# Mutating a nanobody against UPF0122 protein HG454_002255

The target is UPF0122 protein HG454_002255 from a Clostridiales bacterium.

Target sequence: MEEKIIYYGTLLELYGELLTDKQYSAIDKYYNMDLSLSEIAQEDKITRQAVRDNIKKAEEKLEFFESKLKLYKNFKKEDNIVSKLERNIINLTAKITTLSIDKYEKEKLDNTLKEIIKNVDSLKKI

Starting nanobody, numbered sequentially: EVQLVESGGGVVQPGGSLRLSCVASRILFPFSSRAWYRQTPGNQRDWLATIYFRRSPSYADSVKGRFTVSRDNAKNTVYLQMNSLRPEDTALYYCRDRLYNYWGQGTLVTVSS

In silico complex, binder last:
Amino acid sequence: MEEKIIYYGTLLELYGELLTDKQYSAIDKYYNMDLSLSEIAQEDKITRQAVRDNIKKAEEKLEFFESKLKLYKNFKKEDNIVSKLERNIINLTAKITTLSIDKYEKEKLDNTLKEIIKNVDSLKKI
Amino acid sequence: EVQLVESGGGVVQPGGSLRLSCVASRILFPFSSRAWYRQTPGNQRDWLATIYFRRSPSYADSVKGRFTVSRDNAKNTVYLQMNSLRPEDTALYYCRDRLYNYWGQGTLVTVSS
């Protein structure tokens, strides 16, 4: 999948409610619905150039919002950290499962692990 | 890692109905859009429908009036209701979360007489 498609698709999810309906529709059709400029032009009964202009205006507006708010930058950073934590949790769970320790101590570790998982899951809701 | 799991596919006669489900393995950001796609062998995935948090759903012309997308946020599930199925609807059906850009594994729908 092209880097540009992912980037603007994510910006649209973050900032799309701040676009006009026309701008939102054009960029959504192009990046998320996989319609060509010609197909969008035919659907919307406007010229191909008008579609390109609407998409360009939407992209510029999304970039402006990102330059001020940086929600995408912070989202990517946090998503990467959460992914690393998830991998660490999987590895730790596997190691605890193979440990030769008494049942009481294993239960303590499992309870702590459950709390760590709960906290990591809560980060995904922000 | 978050995973999407599609279910509800199967074999159905022309004119029949199926309801597909797309369940996220963990709680996702509730404002993200989800979309349904389908793919036949040797072809690219075709977009079918998108359900948004606050906007009316969008549909491809090929399925408009026959397919309906809905969301149950309490169950973290999106549905695709498919009515008046045709042999050309035979495909592997995928869901996609647009914020995280995750895809499911797909569920097979076969429409045959």

All structures and binding outcomes here are computed predictions, not measurements.

## Y52M

Problem: The binder's Y52, in CDR2, rests against target Y24 and D28 and hydrogen bonds to D28. What does mutating Y to M at position 52 do?

Solution: Predicted affinity is lower, and the variant cannot be placed reliably. Methionine lacks both ring and hydroxyl, and either may matter. The parent sequence stays.

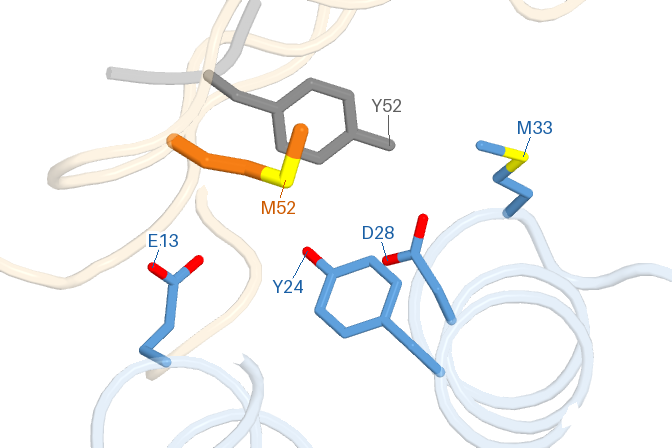
Y52M with target Y24 and D28, showing the old side chain in gray, the new in orange and target residues in blue. Here and below, any dashes link polar atoms that lie close in one sampled model; the description keeps to bonds found in a majority of the models.

## R55V and N101M

Problem: Binder R55 forms a salt bridge with target D21 and lies against Y24, while binder N101 grazes target I6. What follows from R to V at position 55 and N to M at position 101?

Solution: The modelled interaction gets weaker, so neither is kept. No dependable pose emerges. The lost salt bridge is a plausible cause, though either mutation could be responsible.

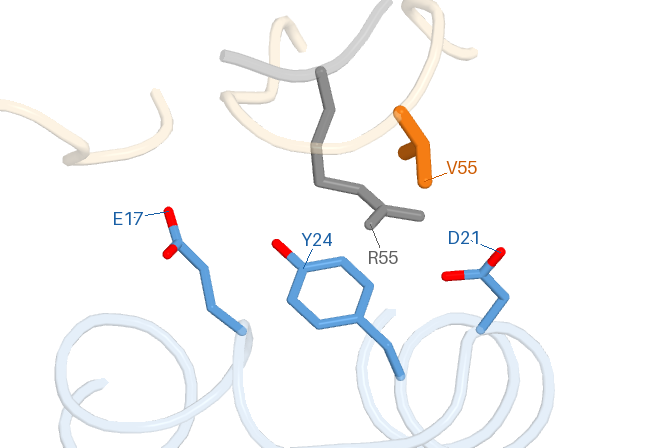
R55V with target E17, D21 and Y24.

## L99A and Y100I

Problem: In CDR3, L99 contacts target E13, L14 and F75, and Y100 also meets F75. How does the binder fare with L to A at position 99 and Y to I at position 100?

Solution: The pair is predicted to destabilize the complex and is dropped. The pose is uncertain, but alanine probably leaves a hydrophobic patch uncovered.

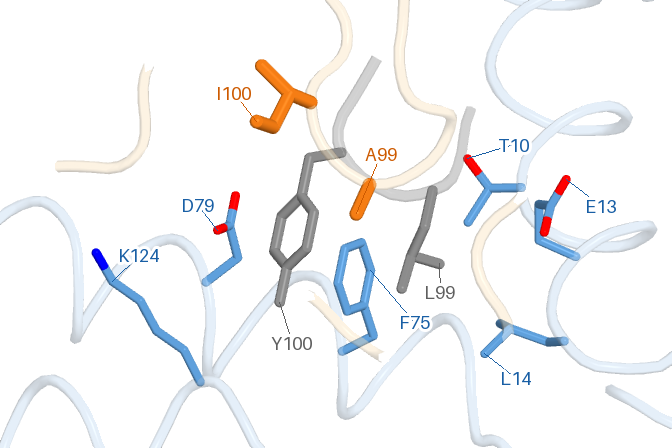
L99A and Y100I overlaid on the parent's pose, near target L14 and F75.

## I27S

Problem: I27, in CDR1, leans on target K125. Does I to S at position 27 matter?

Solution: Predicted affinity is about the same, and the parent sequence stays. Serine still touches K125, with small contact shifts elsewhere, suggesting that a large hydrophobic side chain is unnecessary here.

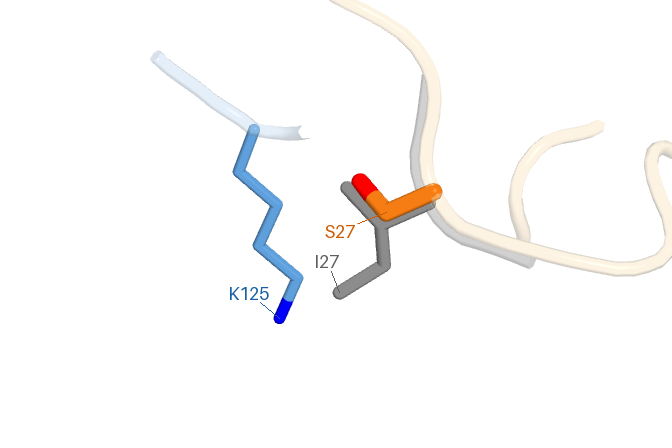
I27S with target K125.

## S33N and R96Y

Problem: Binder S33 hydrogen bonds to target E13 through backbone and side chain, while binder R96 only brushes target N32. What about S to N at position 33 and R to Y at position 96?

Solution: Predicted affinity decreases, and both are discarded. The model finds no convincing arrangement. Asparagine may disturb serine's close fit to E13, but its effect cannot be separated from tyrosine's.

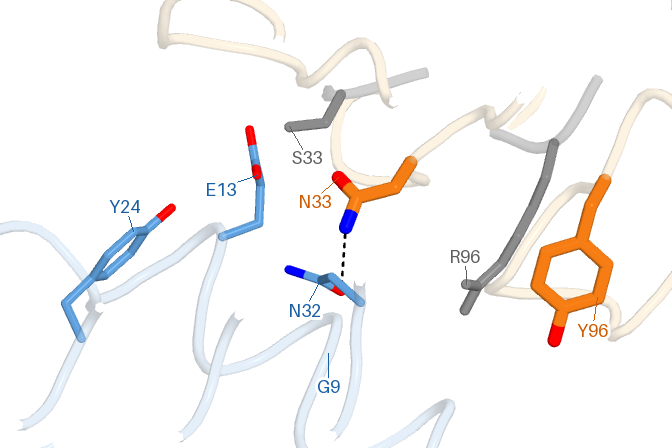
S33N and R96Y with target E13 and N32.

## R98L

Problem: R98, in CDR3, contacts target E13 and N32 and forms salt bridges with E13 and D28. What happens with R to L at position 98?

Solution: Predicted affinity increases, and this variant becomes the parent sequence. Leucine loses the salt bridges but still touches E13 and N32, and binder L99 gains a backbone hydrogen bond to target T10. The smaller side chain may let the loop settle better. A salt bridge does not always repay the cost of stripping water from its charges.

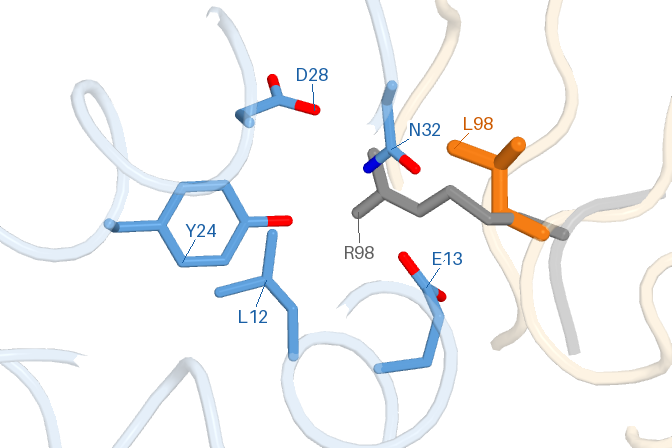
R98L with target E13, D28 and N32.

## R26F and Y52Q

Problem: Binder R26 lies against target E86 in a salt bridge, and binder Y52 engages target Y24 and D28. What comes of R to F at position 26 and Y to Q at position 52?

Solution: The modelled interaction gets much weaker, and the pair is set aside. No trustworthy pose remains. Losing Y52 may again be costly, although the lost charge pair could contribute.

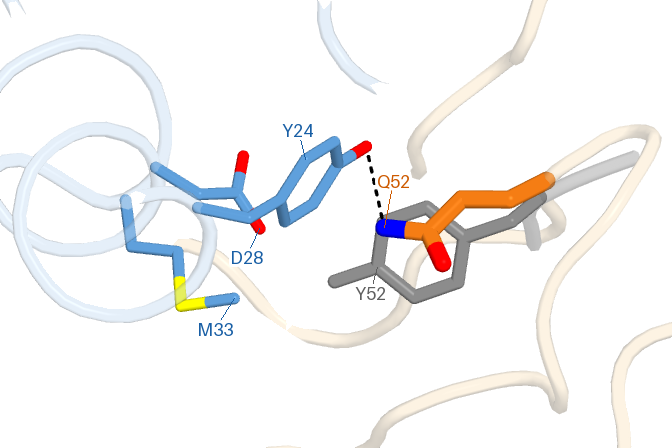
Y52Q with target Y24, D28 and M33.

## N101G

Problem: In the current parent sequence, binder N101 sits against target I6. What is the effect of N to G at position 101?

Solution: Predicted affinity is higher, so the mutation is carried forward. Glycine scarcely reaches I6, and no new contact explains the gain. Perhaps it frees the CDR3 backbone or removes a polar group from a hydrophobic surface.

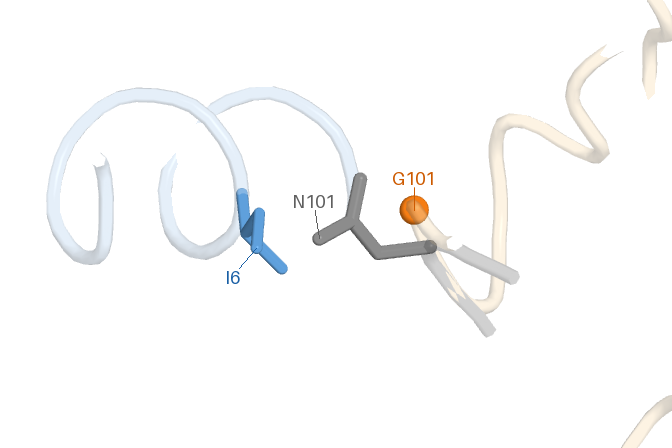
N101G with target I6.

## F29Y and Y100G

Problem: Binder F29 skims target I126, and binder Y100 rests on target F75. What do F to Y at position 29 and Y to G at position 100 do together?

Solution: They are predicted to stabilize the complex, and both enter the parent sequence. Y29 now contacts F75 and hydrogen bonds to target E78, while G100 takes over from L99 the backbone hydrogen bond to target T10. Glycine may make room for CDR1's ring, so neither mutation gets sole credit.

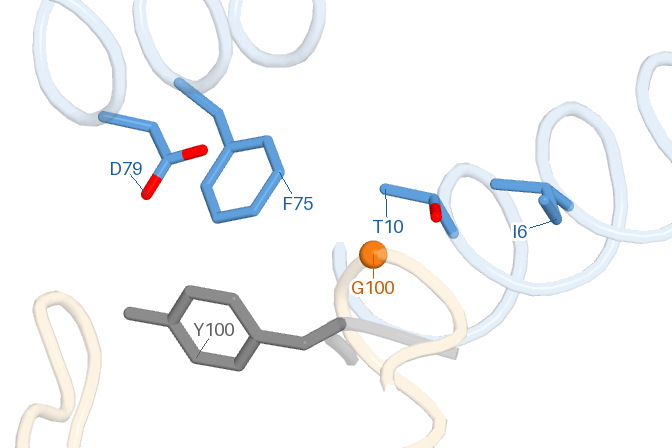
Y100G with target T10 and F75.

## S32K and R55Y

Problem: Binder S32 lightly touches target E13. Binder R55 now forms salt bridges with target E17 and D21 and lies against Y24. How do S to K at position 32 and R to Y at position 55 fare?

Solution: Predicted affinity is lower, and the parent sequence stands. K32 remains marginal. Y55 keeps the Y24 contact and hydrogen bonds to D21, and binder F53 reaches E17, but both salt bridges vanish. This acidic patch probably prefers a positive partner.

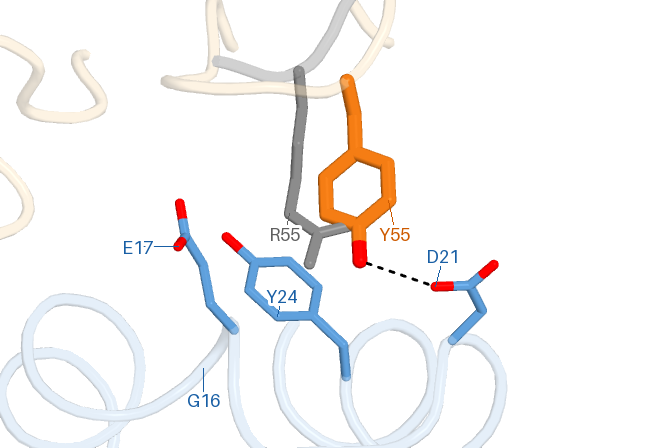
R55Y with target E17, D21 and Y24.

## P57I and L98R

Problem: Binder P57 has no consistent target contact, and binder L98 meets target E13 and N32. What results from P to I at position 57 and L to R at position 98?

Solution: Predicted affinity decreases sharply, and neither is kept. The binder's placement is unresolved. This fits the earlier preference for leucine at 98, though losing proline may also loosen CDR2.

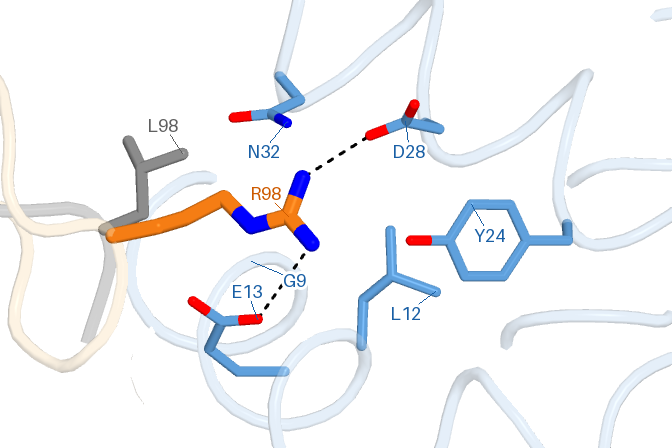
L98R with target E13, D28 and N32.

## Y29W and Y52L

Problem: Binder Y29 engages target F75 and E78, and binder Y52 engages target Y24 and D28. What happens with Y to W at position 29 and Y to L at position 52?

Solution: The variant is predicted to destabilize the complex greatly and is dropped. Its pose is unreliable. Both mutations remove a hydroxyl that bonds to an acidic residue, so either may contribute.

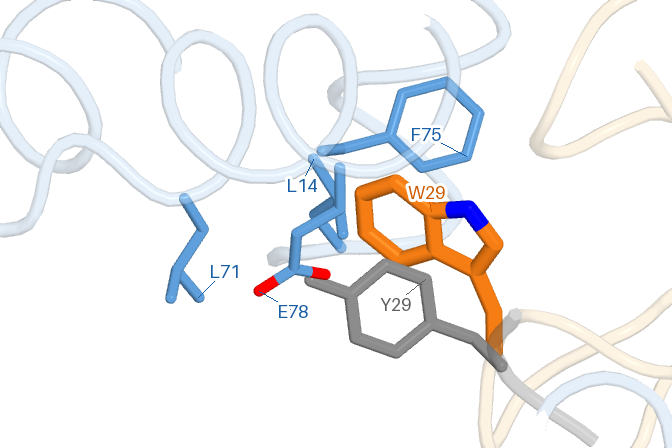
Y29W overlaid on the parent's pose, near target F75 and E78.

## L99N

Problem: Binder L99 nestles against target E13, L14 and F75. What does L to N at position 99 do by itself?

Solution: Predicted affinity is far lower, so leucine stays. The model cannot settle on a binding mode. Asparagine is similar in size but polar, which suggests that L14 and F75 need a hydrophobic partner.

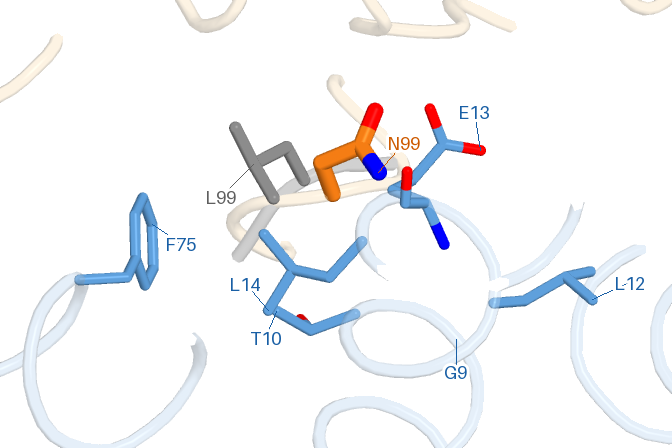
L99N overlaid on the parent's pose, near target E13, L14 and F75.

## S33F

Problem: Binder S33 still hydrogen bonds to target E13. How does S to F at position 33 affect the complex?

Solution: The modelled interaction gets far weaker, and serine is retained. No credible pose appears. Phenylalanine removes the hydroxyl and probably crowds a site suited to a small side chain.

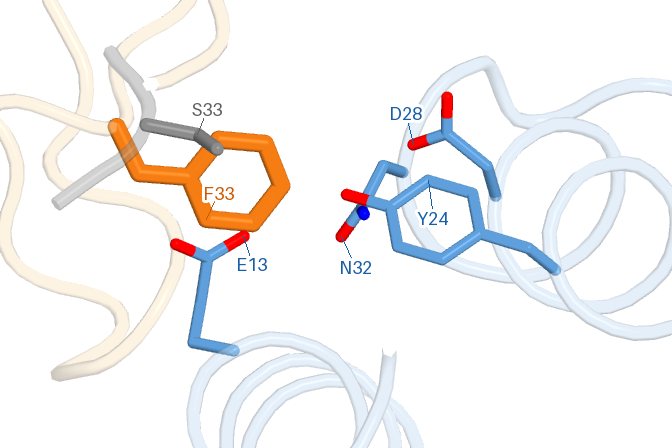
S33F overlaid on the parent's pose, near target E13 and Y24.

## L28D and G100R

Problem: Binder L28 touches target D79, and the backbone of binder G100 bonds to target T10. What about L to D at position 28 and G to R at position 100?

Solution: Predicted affinity decreases substantially, and both are discarded. Binder R100 contacts target F75 and forms a salt bridge with D79, but the T10 bond disappears, Y29 leaves F75, and the new aspartate makes no lasting contact. Arginine may displace Y29, while D79 may repel the aspartate.

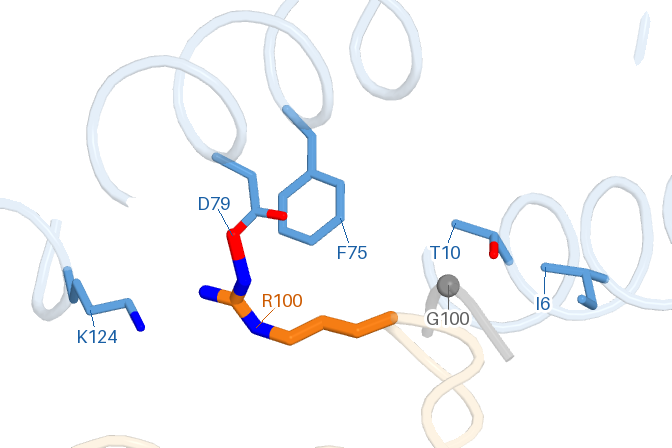
G100R with target T10, F75 and D79.

## Y29S and L99Q

Problem: Binder Y29 and L99 share target F75. Y29 also bonds to target E78, and L99 meets E13 and L14. What follows from Y to S at position 29 and L to Q at position 99?

Solution: Predicted affinity is much lower, leaving the parent sequence unchanged. The docking is doubtful. Two polar replacements probably strip the hydrophobic cover from F75.

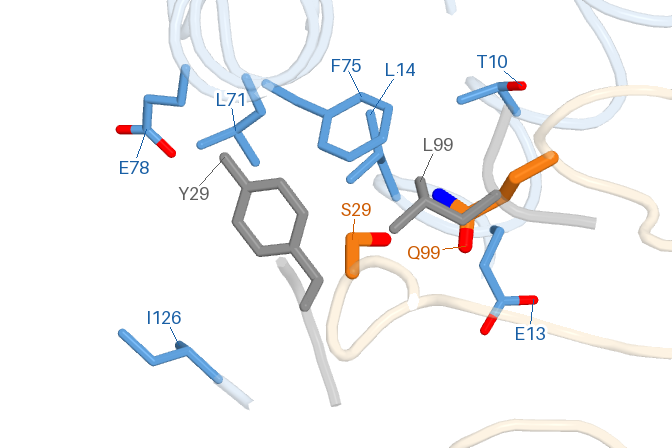
Y29S and L99Q with target L14, F75 and E78.

## F31D and F53R

Problem: Neither F31 nor F53 of the binder touches the target consistently. What do F to D at position 31 and F to R at position 53 do?

Solution: The modelled interaction gets stronger, and both are kept. Binder D31 has no stable contact, while R53 lies against target E13. Binder I27 gains target V82 and E86, as R26 leaves target K124 and L98 leaves E13. Positive charge may suit the acidic surroundings, but the cause is not isolated.

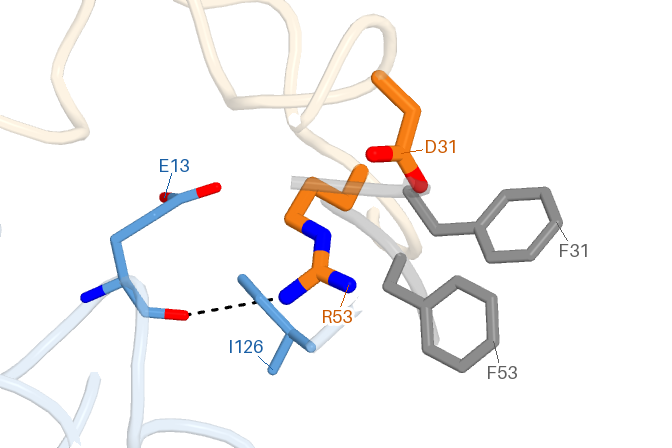
F31D and F53R with target E13 and I126.

## What the predictions favor

The best design carries F29Y, F31D, F53R, R98L, Y100G and N101G. Its predicted affinity is far higher than the starting nanobody's, and its interface is modelled with confidence.

Final sequence: EVQLVESGGGVVQPGGSLRLSCVASRILYPDSSRAWYRQTPGNQRDWLATIYRRRSPSYADSVKGRFTVSRDNAKNTVYLQMNSLRPEDTALYYCRDLLGGYWGQGTLVTVSS

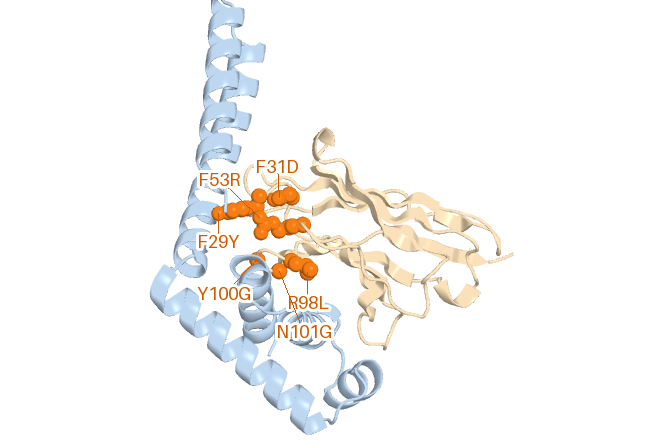
The whole final complex, with the target pale blue, the binder pale orange and mutated side chains as orange spheres.

Single mutations give the clearest guidance. The predictions favor hydrophobic leucine at binder position 99 against target L14 and F75, small serine at 33 bonding to target E13, and tyrosine at 52 against target Y24 and D28. They also prefer leucine to arginine at 98, and glycine to asparagine at 101.

Paired mutations suggest arginine at 55 for target D21, and tyrosine at 29 for target F75 and E78, with glycine at 100 bonding through its backbone to target T10.

The predictions argue against polar residues at 99, bulk at 33 and replacing the tyrosine at 52. Even on this acidic surface, they favor a salt bridge only where it appears to leave the surrounding fit intact.